A binder for this site, on a PqqD family protein from Chloroflexota, has to satisfy the backbone hydrogen bonds of an exposed strand, cover the nonpolar side chains around it and accommodate the charges on neighbouring helices. The starting design is a 77-residue minibinder. All structures and binding outcomes described here are computed, and none is measured.

Target: MLKLRESIIVKSVGDEGIIVDMEKGQYISLNQTALEMIEAMRKSVDRKEVVLRLLDLMDVGRDTLEHDLNALCGRLIELDLVVEE

Starting design: MAEYEFEIEDDGMIKVYRGEPTDPEGRRLKALLENFPNMSEEEQDRFAEAALAYTREQRRLLGLPPKDYRRKGEKRR

This is the structural model for those sequences.
């Protein structure tokens, strides 16, 4: 299960948010959907639970959600924002 | 001077800010970021508000709509 690194700070502003990566000195803006995906990842024990939580919350098809979640996770890995637990 | 660059295509969900911005607000935010650990919670929240406003403006200038799902309405059942 992917989890945010301990050096990562998430700040929410309304329905959107940012990630601040103090180790790399960068920030990343998150729209509402990205913030919800990250929050679901923090609350869930596995990927299946993440998907179920998001389907319950968002008006989206499962295939679209899984493709976008895969894309988000890939970007988080590439940006070195997450670790596998 | 190099412009701000997306690290990866902006898919409308996240936007990465790295490199050296050439505009006044971009430079201001980058300078503030270096002091982020010393900020109070309120100062950090104000930074986040400014950074999100900056993202909205950058996307507007580029003609890039955000990619958001609609929430299942206010009715949760």
């Amino acid at each position: 299960m992917l989890k945010l690194r301990e050096s990562i700070i998430v700040k929410s502003v309304g329905d959107e948010g940012i990630i601040v990566d103090m180790e790399k000195g960068q920030y990343i803006s998150l729209n509402q959907t990205a913030l919800e995906m990250i929050e679901a990842m923090r609350k869930s024990v596995d990927r299946k639970e993440v998907v179920l939580r998001l389907l319950d919350l968002m008006d989206v098809g499962r295939d679209t959600l899984e493709h976008d979640l895969n894309a988000l996770c890939g970007r988080l890995i590439e940006l070195d924002l997450v670790v596998e637990e | 001077m190099a412009e701000y660059e997306f690290e990866i295509e902006d898919d409308g969900m996240i936007k990465v800010y790295r490199g050296e911005p050439t505009d006044p607000e971009g430079r201001r935010l980058k300078a503030l970021l270096e002091n982020f650990p010393n900020m109070s919670e309120e100062e950090q929240d104000r930074f986040a508000e400014a950074a999100l406003a900056y993202t909205r403006e950058q996307r507007r200038l580029l003609g890039l709509p955000p990619k958001d799902y609609r929430r299942k309405g206010e009715k949760r059942r």

Substitutions refer to the binder, and target residues are marked as such. Each mutant is built on and compared with the current lead, initially the starting design.

## Mutant 1

I8Y/R18K/L52A leaves predicted binding about the same, and the lead stands. Positions 8 and 18 contribute little contact. Shortening L52 on helix 3 gives up target E16, G17 and I18, keeping only V13, but binder A51 now reaches target I18 and may compensate.

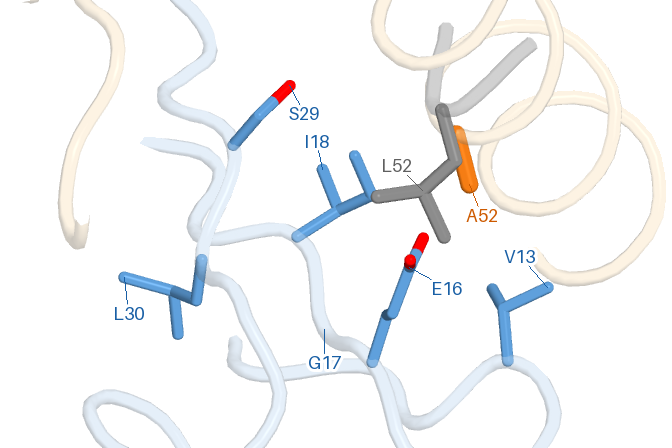
L52A near target V13, E16, G17 and I18, with the old side chain gray, the new one orange and target residues blue. These views use one predicted model apiece and draw its polar contacts as dashes; a bond that most other predictions lack is treated as absent in the text.

## Mutant 2

D11V/A48E/Y69R is expected to be a much weaker binder. The Y69 ring normally lies against target T33, M37, M58, V60 and L65, with a hydrogen bond to target D68. Arginine finds no lasting partner, probably because this largely nonpolar pocket suits a charge poorly. V11 loses the salt bridge to target R75, E48 adds contact with target K11, and the pose shifts.

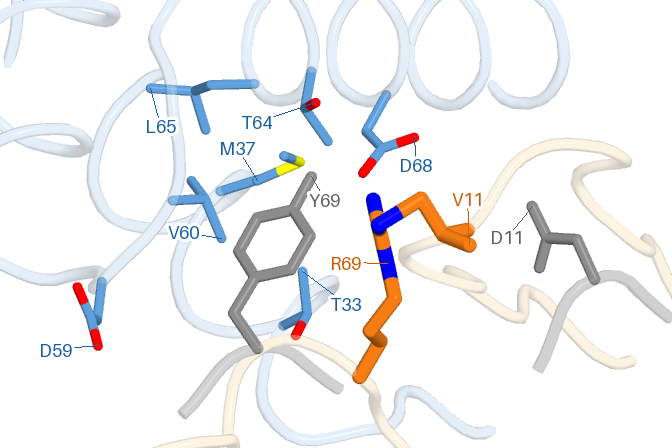
Y69R and D11V with target T33, M37, V60, L65 and D68.

## Mutant 3

G12S/A51F/R71Y is a poorer predicted binder, although F51 spreads over target I18, Y27 and I28. Position 12 loses its backbone hydrogen bond to target N31, and Y71 abandons the salt bridge to target E36 for target T33, M58, V60 and D68. The added aromatic contact apparently does not repay the polar losses.

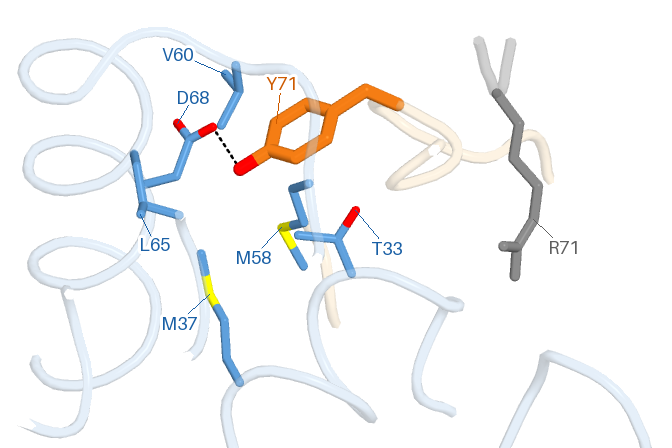
R71Y near target T33, M58, V60 and D68, with the old binder laid onto the new pose.

## Mutant 4

With L33V/F36R/K67I, the design is expected to be a weaker binder. On helix 2, V33 no longer reaches target Y27, while R36 leaves target I9 and V20 to hydrogen-bond with the backbone of target M22 and E23. I67 cannot keep the salt bridge to target D68. Reduced nonpolar coverage is one plausible cause.

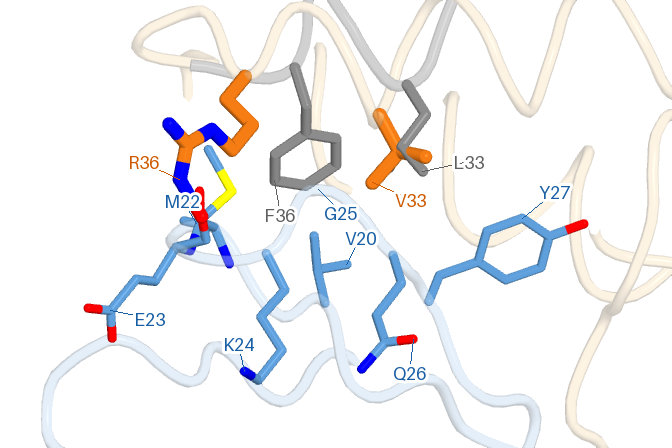
L33V and F36R beside target V20, M22, E23 and Y27.

## Mutant 5

E9Q/M13Y/K67N is neither a better nor a poorer predicted binder, so the lead is retained. Position 9 still only grazes target R75. Y13 trades contacts with target N31, T33, A34 and M37 for target D68, and N67 loses its salt bridge. The contacts do not explain why these losses are tolerated.

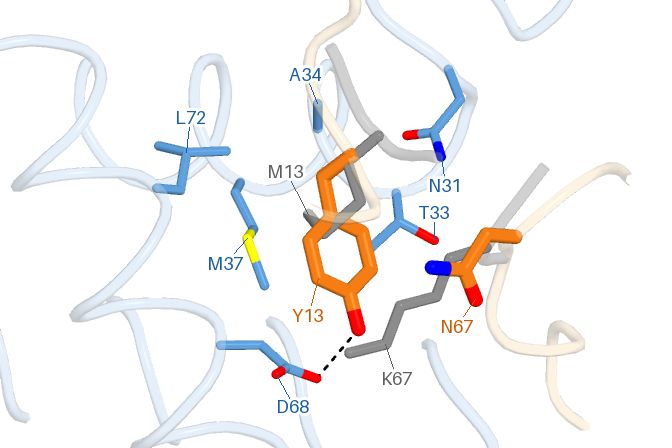
M13Y and K67N with target N31, T33, A34, M37 and D68.

## Mutant 6

I8M/F47M/A48F is a far poorer predicted binder, and its placement on the target is too uncertain to interpret. In the lead, position 8 is outside the interface, F47 covers target I18 and Y27, and A48 sits against target I18. Removing one ring and adding another next door may spoil the fit of helix 3.

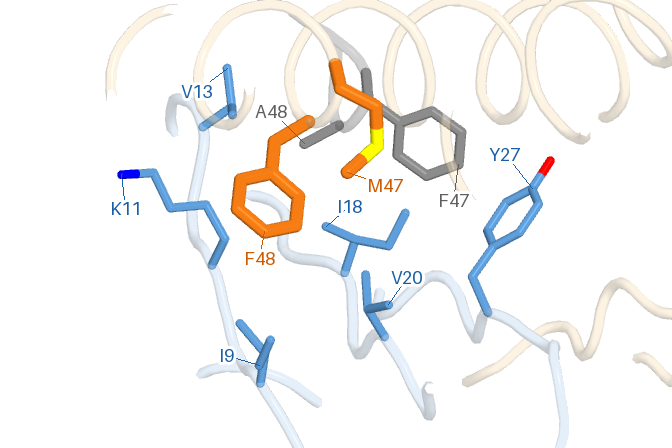
A48F and F47M with target K11, I18, V20 and Y27.

## Mutant 7

V16T/A48W/R70L is expected to be a weaker binder. T16 keeps target I28 and L79 and adds a hydrogen bond to target R75, while L70 preserves the backbone bond to target D59. W48 extends from target I18 to I9, K11 and V20, but binder F36 loses target V20, suggesting that the new ring crowds existing contacts.

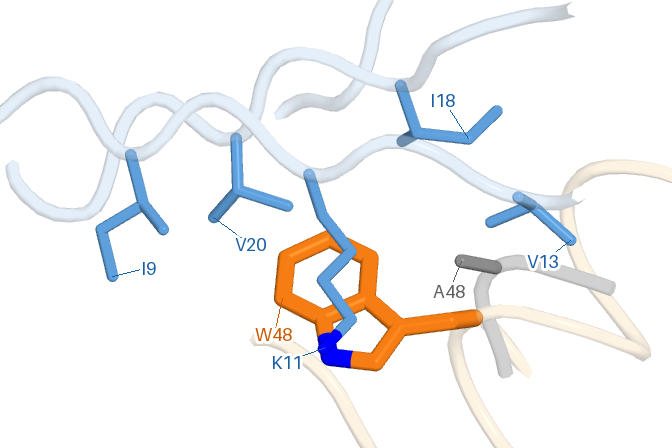
A48W among target I9, K11, I18 and V20.

## Mutant 8

A2E/I14L/L52M is an equivalent predicted binder and does not displace the lead. Position 2 stays clear of the target. On the binder's strand, L14 keeps target I28, L30 and R75 and adds L72, while M52 reproduces the contacts of leucine. Both sites appear to accept similar hydrophobic side chains.

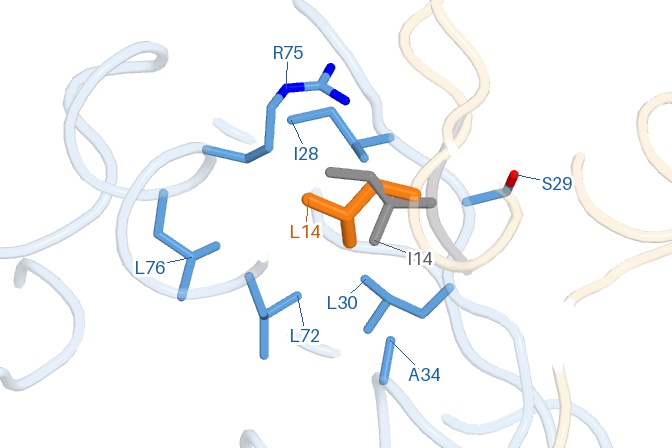
I14L beside target I28, L30, L72 and R75.

## Mutant 9

D11A/D68E/R70K is a better predicted binder and becomes the current lead. A11 drops the salt bridge to target R75. E68 loses the hydrogen bonds to target N31, Q32 and T33 and approaches the like-charged target E16, while K70 keeps the backbone bond to target D59. Binder M13 and R18 gain contacts with target D68 and Q26, respectively, but the contacts offer no clear reason for the improvement.

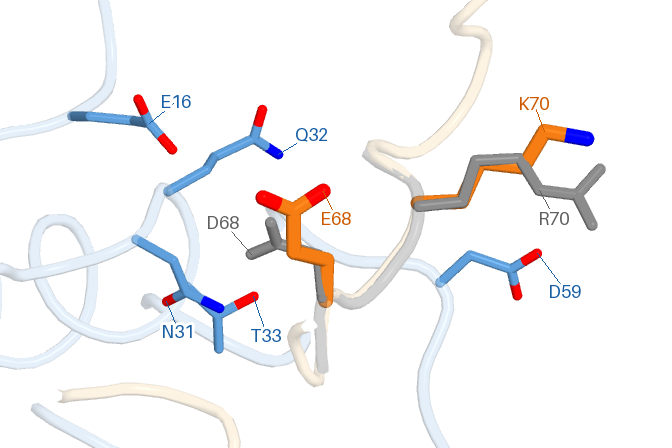
D68E and R70K with target E16, N31, Q32, T33 and D59.

## Mutant 10

V16M/Y69W/K70H yields a poorer predicted binder. W69 retains the tyrosine's contacts and adds target L54, and H70 keeps its backbone bond. M16, however, leaves target I28 and L79, and neighbouring binder Y17 loses its backbone pairing with target Y27. The longer side chain may unsettle the strand.

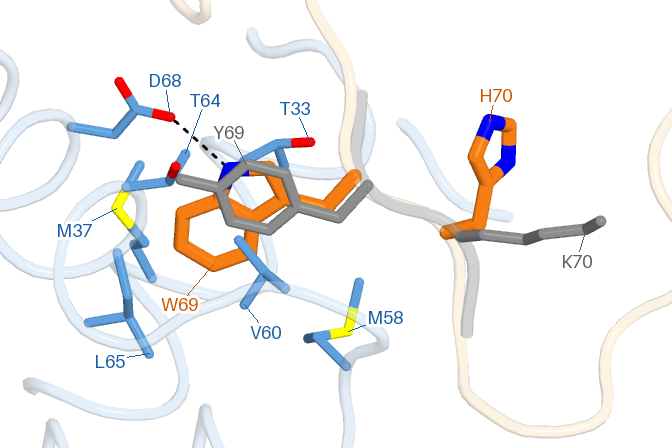
Y69W and K70H with target T33, M37, M58, V60, L65 and D68.

## Mutant 11

F36V/P66K/Y69L is expected to be a weaker binder, despite a new salt bridge from K66 to target E16. V36 keeps target V20 but loses I9, and L69 loses target M37, L65 and the hydrogen bond to target D68. These smaller side chains probably underfill the space the rings occupied.

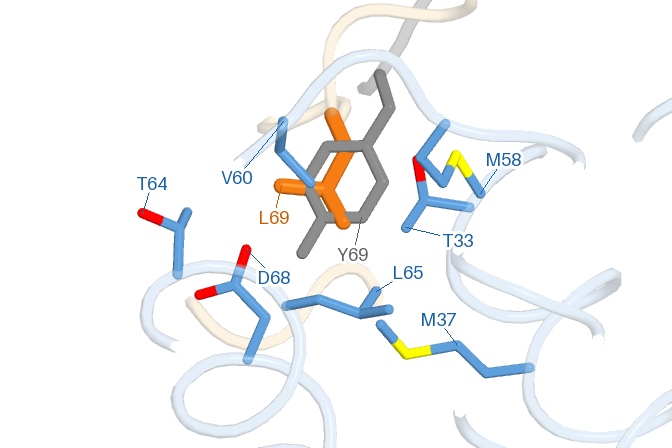
Y69L near target T33, M37, M58, V60, L65 and D68.

## Mutant 12

Y17F/K67R/E68S makes a much poorer predicted binder. F17 and R67 preserve their predecessors' contacts, whereas the short S68 only brushes target N31 and T33. Binder Y69 also loses target L65. The loop may be seated less well, but these modest changes hardly explain so large a drop.

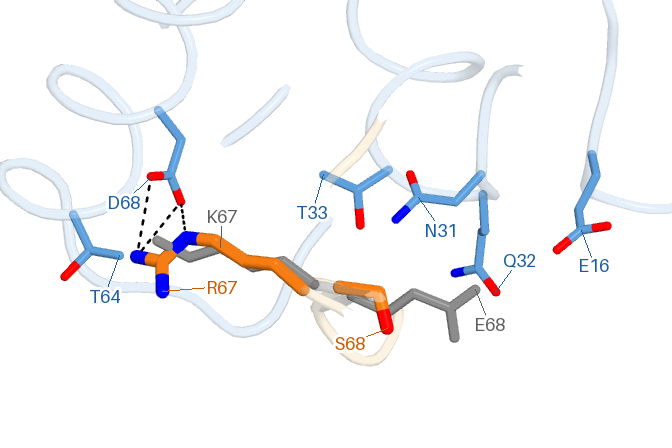
K67R and E68S with target N31, Q32, T33 and D68.

## Mutant 13

F47H/A51S/Y54E is expected to be a weaker binder. H47 loses target I18 and scarcely meets target Y27, and position 54 loses its marginal contact with that ring. S51 adds a hydrogen bond to target Y27, but a more polar helix face seems ill suited to this hydrophobic patch.

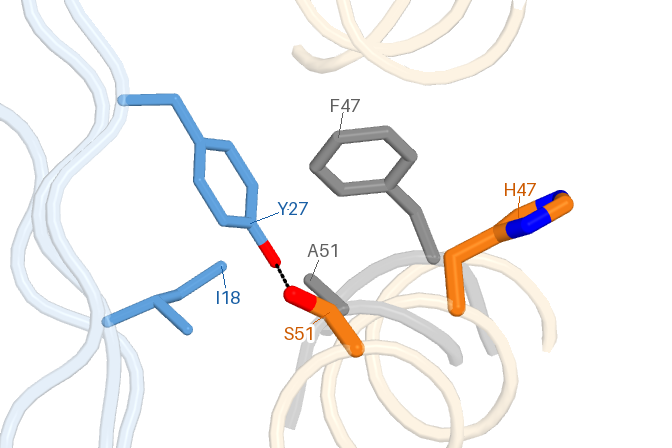
A51S and F47H facing target I18 and Y27.

## Mutant 14

Y17H/P37L/K72M is expected to be a stronger binder and takes over as the current lead. H17 keeps the pairing with target Y27, and L37 stays against target M22. M72 loses a hydrogen bond to the target L55 backbone but still lies along target L57, M58 and D59. Binder E68 gains a backbone hydrogen bond with target Q32. Leucine may favor helix 2 and methionine may suit its partly nonpolar surroundings, though neither effect is isolated.

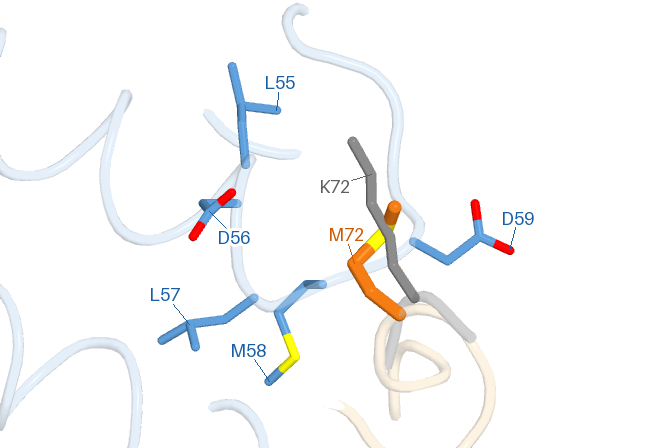
K72M alongside target L55, L57, M58 and D59.

## Mutant 15

Y4L/L37I/Q44K is a poorer predicted binder. Position 4 remains outside the interface. The β-branched I37 has only a slight hold on target M22, and K44 places a positive charge against target K11, where glutamine was neutral. Either could contribute, as could the loss of hydrogen bonds from binder E68 to the target Q32 and T33 backbone.

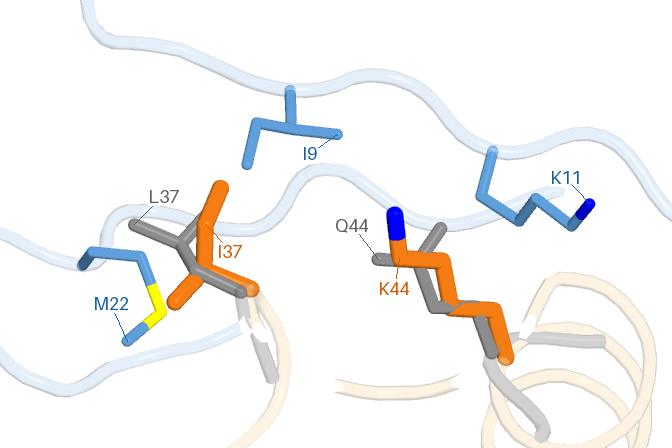
L37I and Q44K with target I9, K11 and M22.

## Mutant 16

E7F/D10G/L52A is expected to be a weaker binder. F7 stays off the target and G10 just grazes target D68. A52 exchanges target E16, G17, I18 and S29 for V13, and binder G12 and M13 lose their backbone bonds to target N31. Since L52A was tolerated in mutant 1, the cost may instead come from glycine loosening the loop, or from the different background.

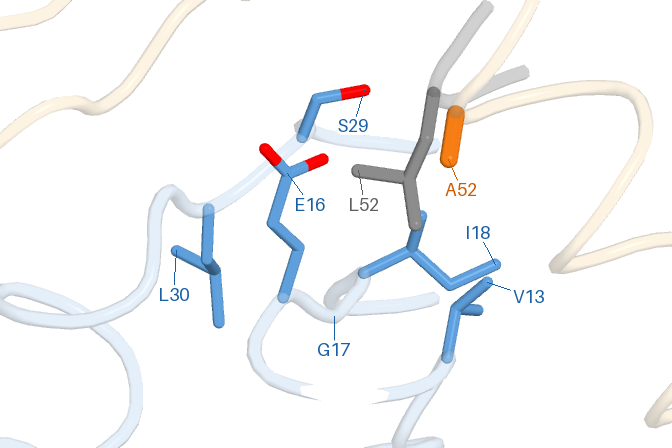
L52A near target V13, E16, G17, I18 and S29.

## What the predictions favor

The best design overall is mutant 14, which carries D11A/Y17H/P37L/D68E/R70K/K72M and is a far better predicted binder than the starting design.

Final design: MAEYEFEIEDAGMIKVHRGEPTDPEGRRLKALLENFLNMSEEEQDRFAEAALAYTREQRRLLGLPPKEYKRMGEKRR

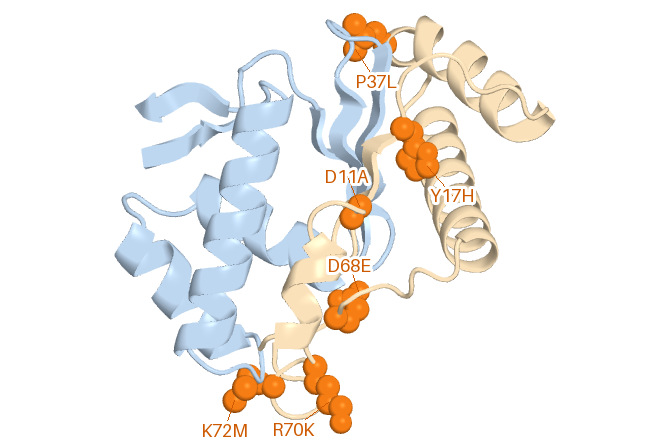
The final complex, with the target pale blue, the binder pale orange and side chains that differ from the start as orange spheres.

Because substitutions were always combined, preferences at single positions are inferences. The predictions favor a binder whose residues 12–17 pair through the backbone with target Y27, S29 and N31, with isoleucine or leucine at 14 and valine at 16 against target I28. The nonpolar face around target I9, I18, V20, M22 and Y27 is best covered by leucine at 33 and 37, phenylalanine at 36 and 47, and alanine at 48 and 51. Leucine or methionine suits position 52, while binder E41, D45 and R56 complement target K11 and E16.

In the binder's C-terminal loop, the predictions favor tyrosine at 69, whose ring fills the target M37, M58, V60 and L65 pocket while offering target D68 a hydrogen bond. They also favor glutamate at 68 beside target Q32 and T33, arginine at 71 opposite target E36, and backbone pairing from 70 and 72 to target D59 and L57.

The changes to avoid are bulk at 48 or 51, replacement of the rings at 36, 47 and 69 with smaller or more polar groups, serine at 68, and a positive charge facing target K11. An extra contact or salt bridge does not by itself make a better predicted binder.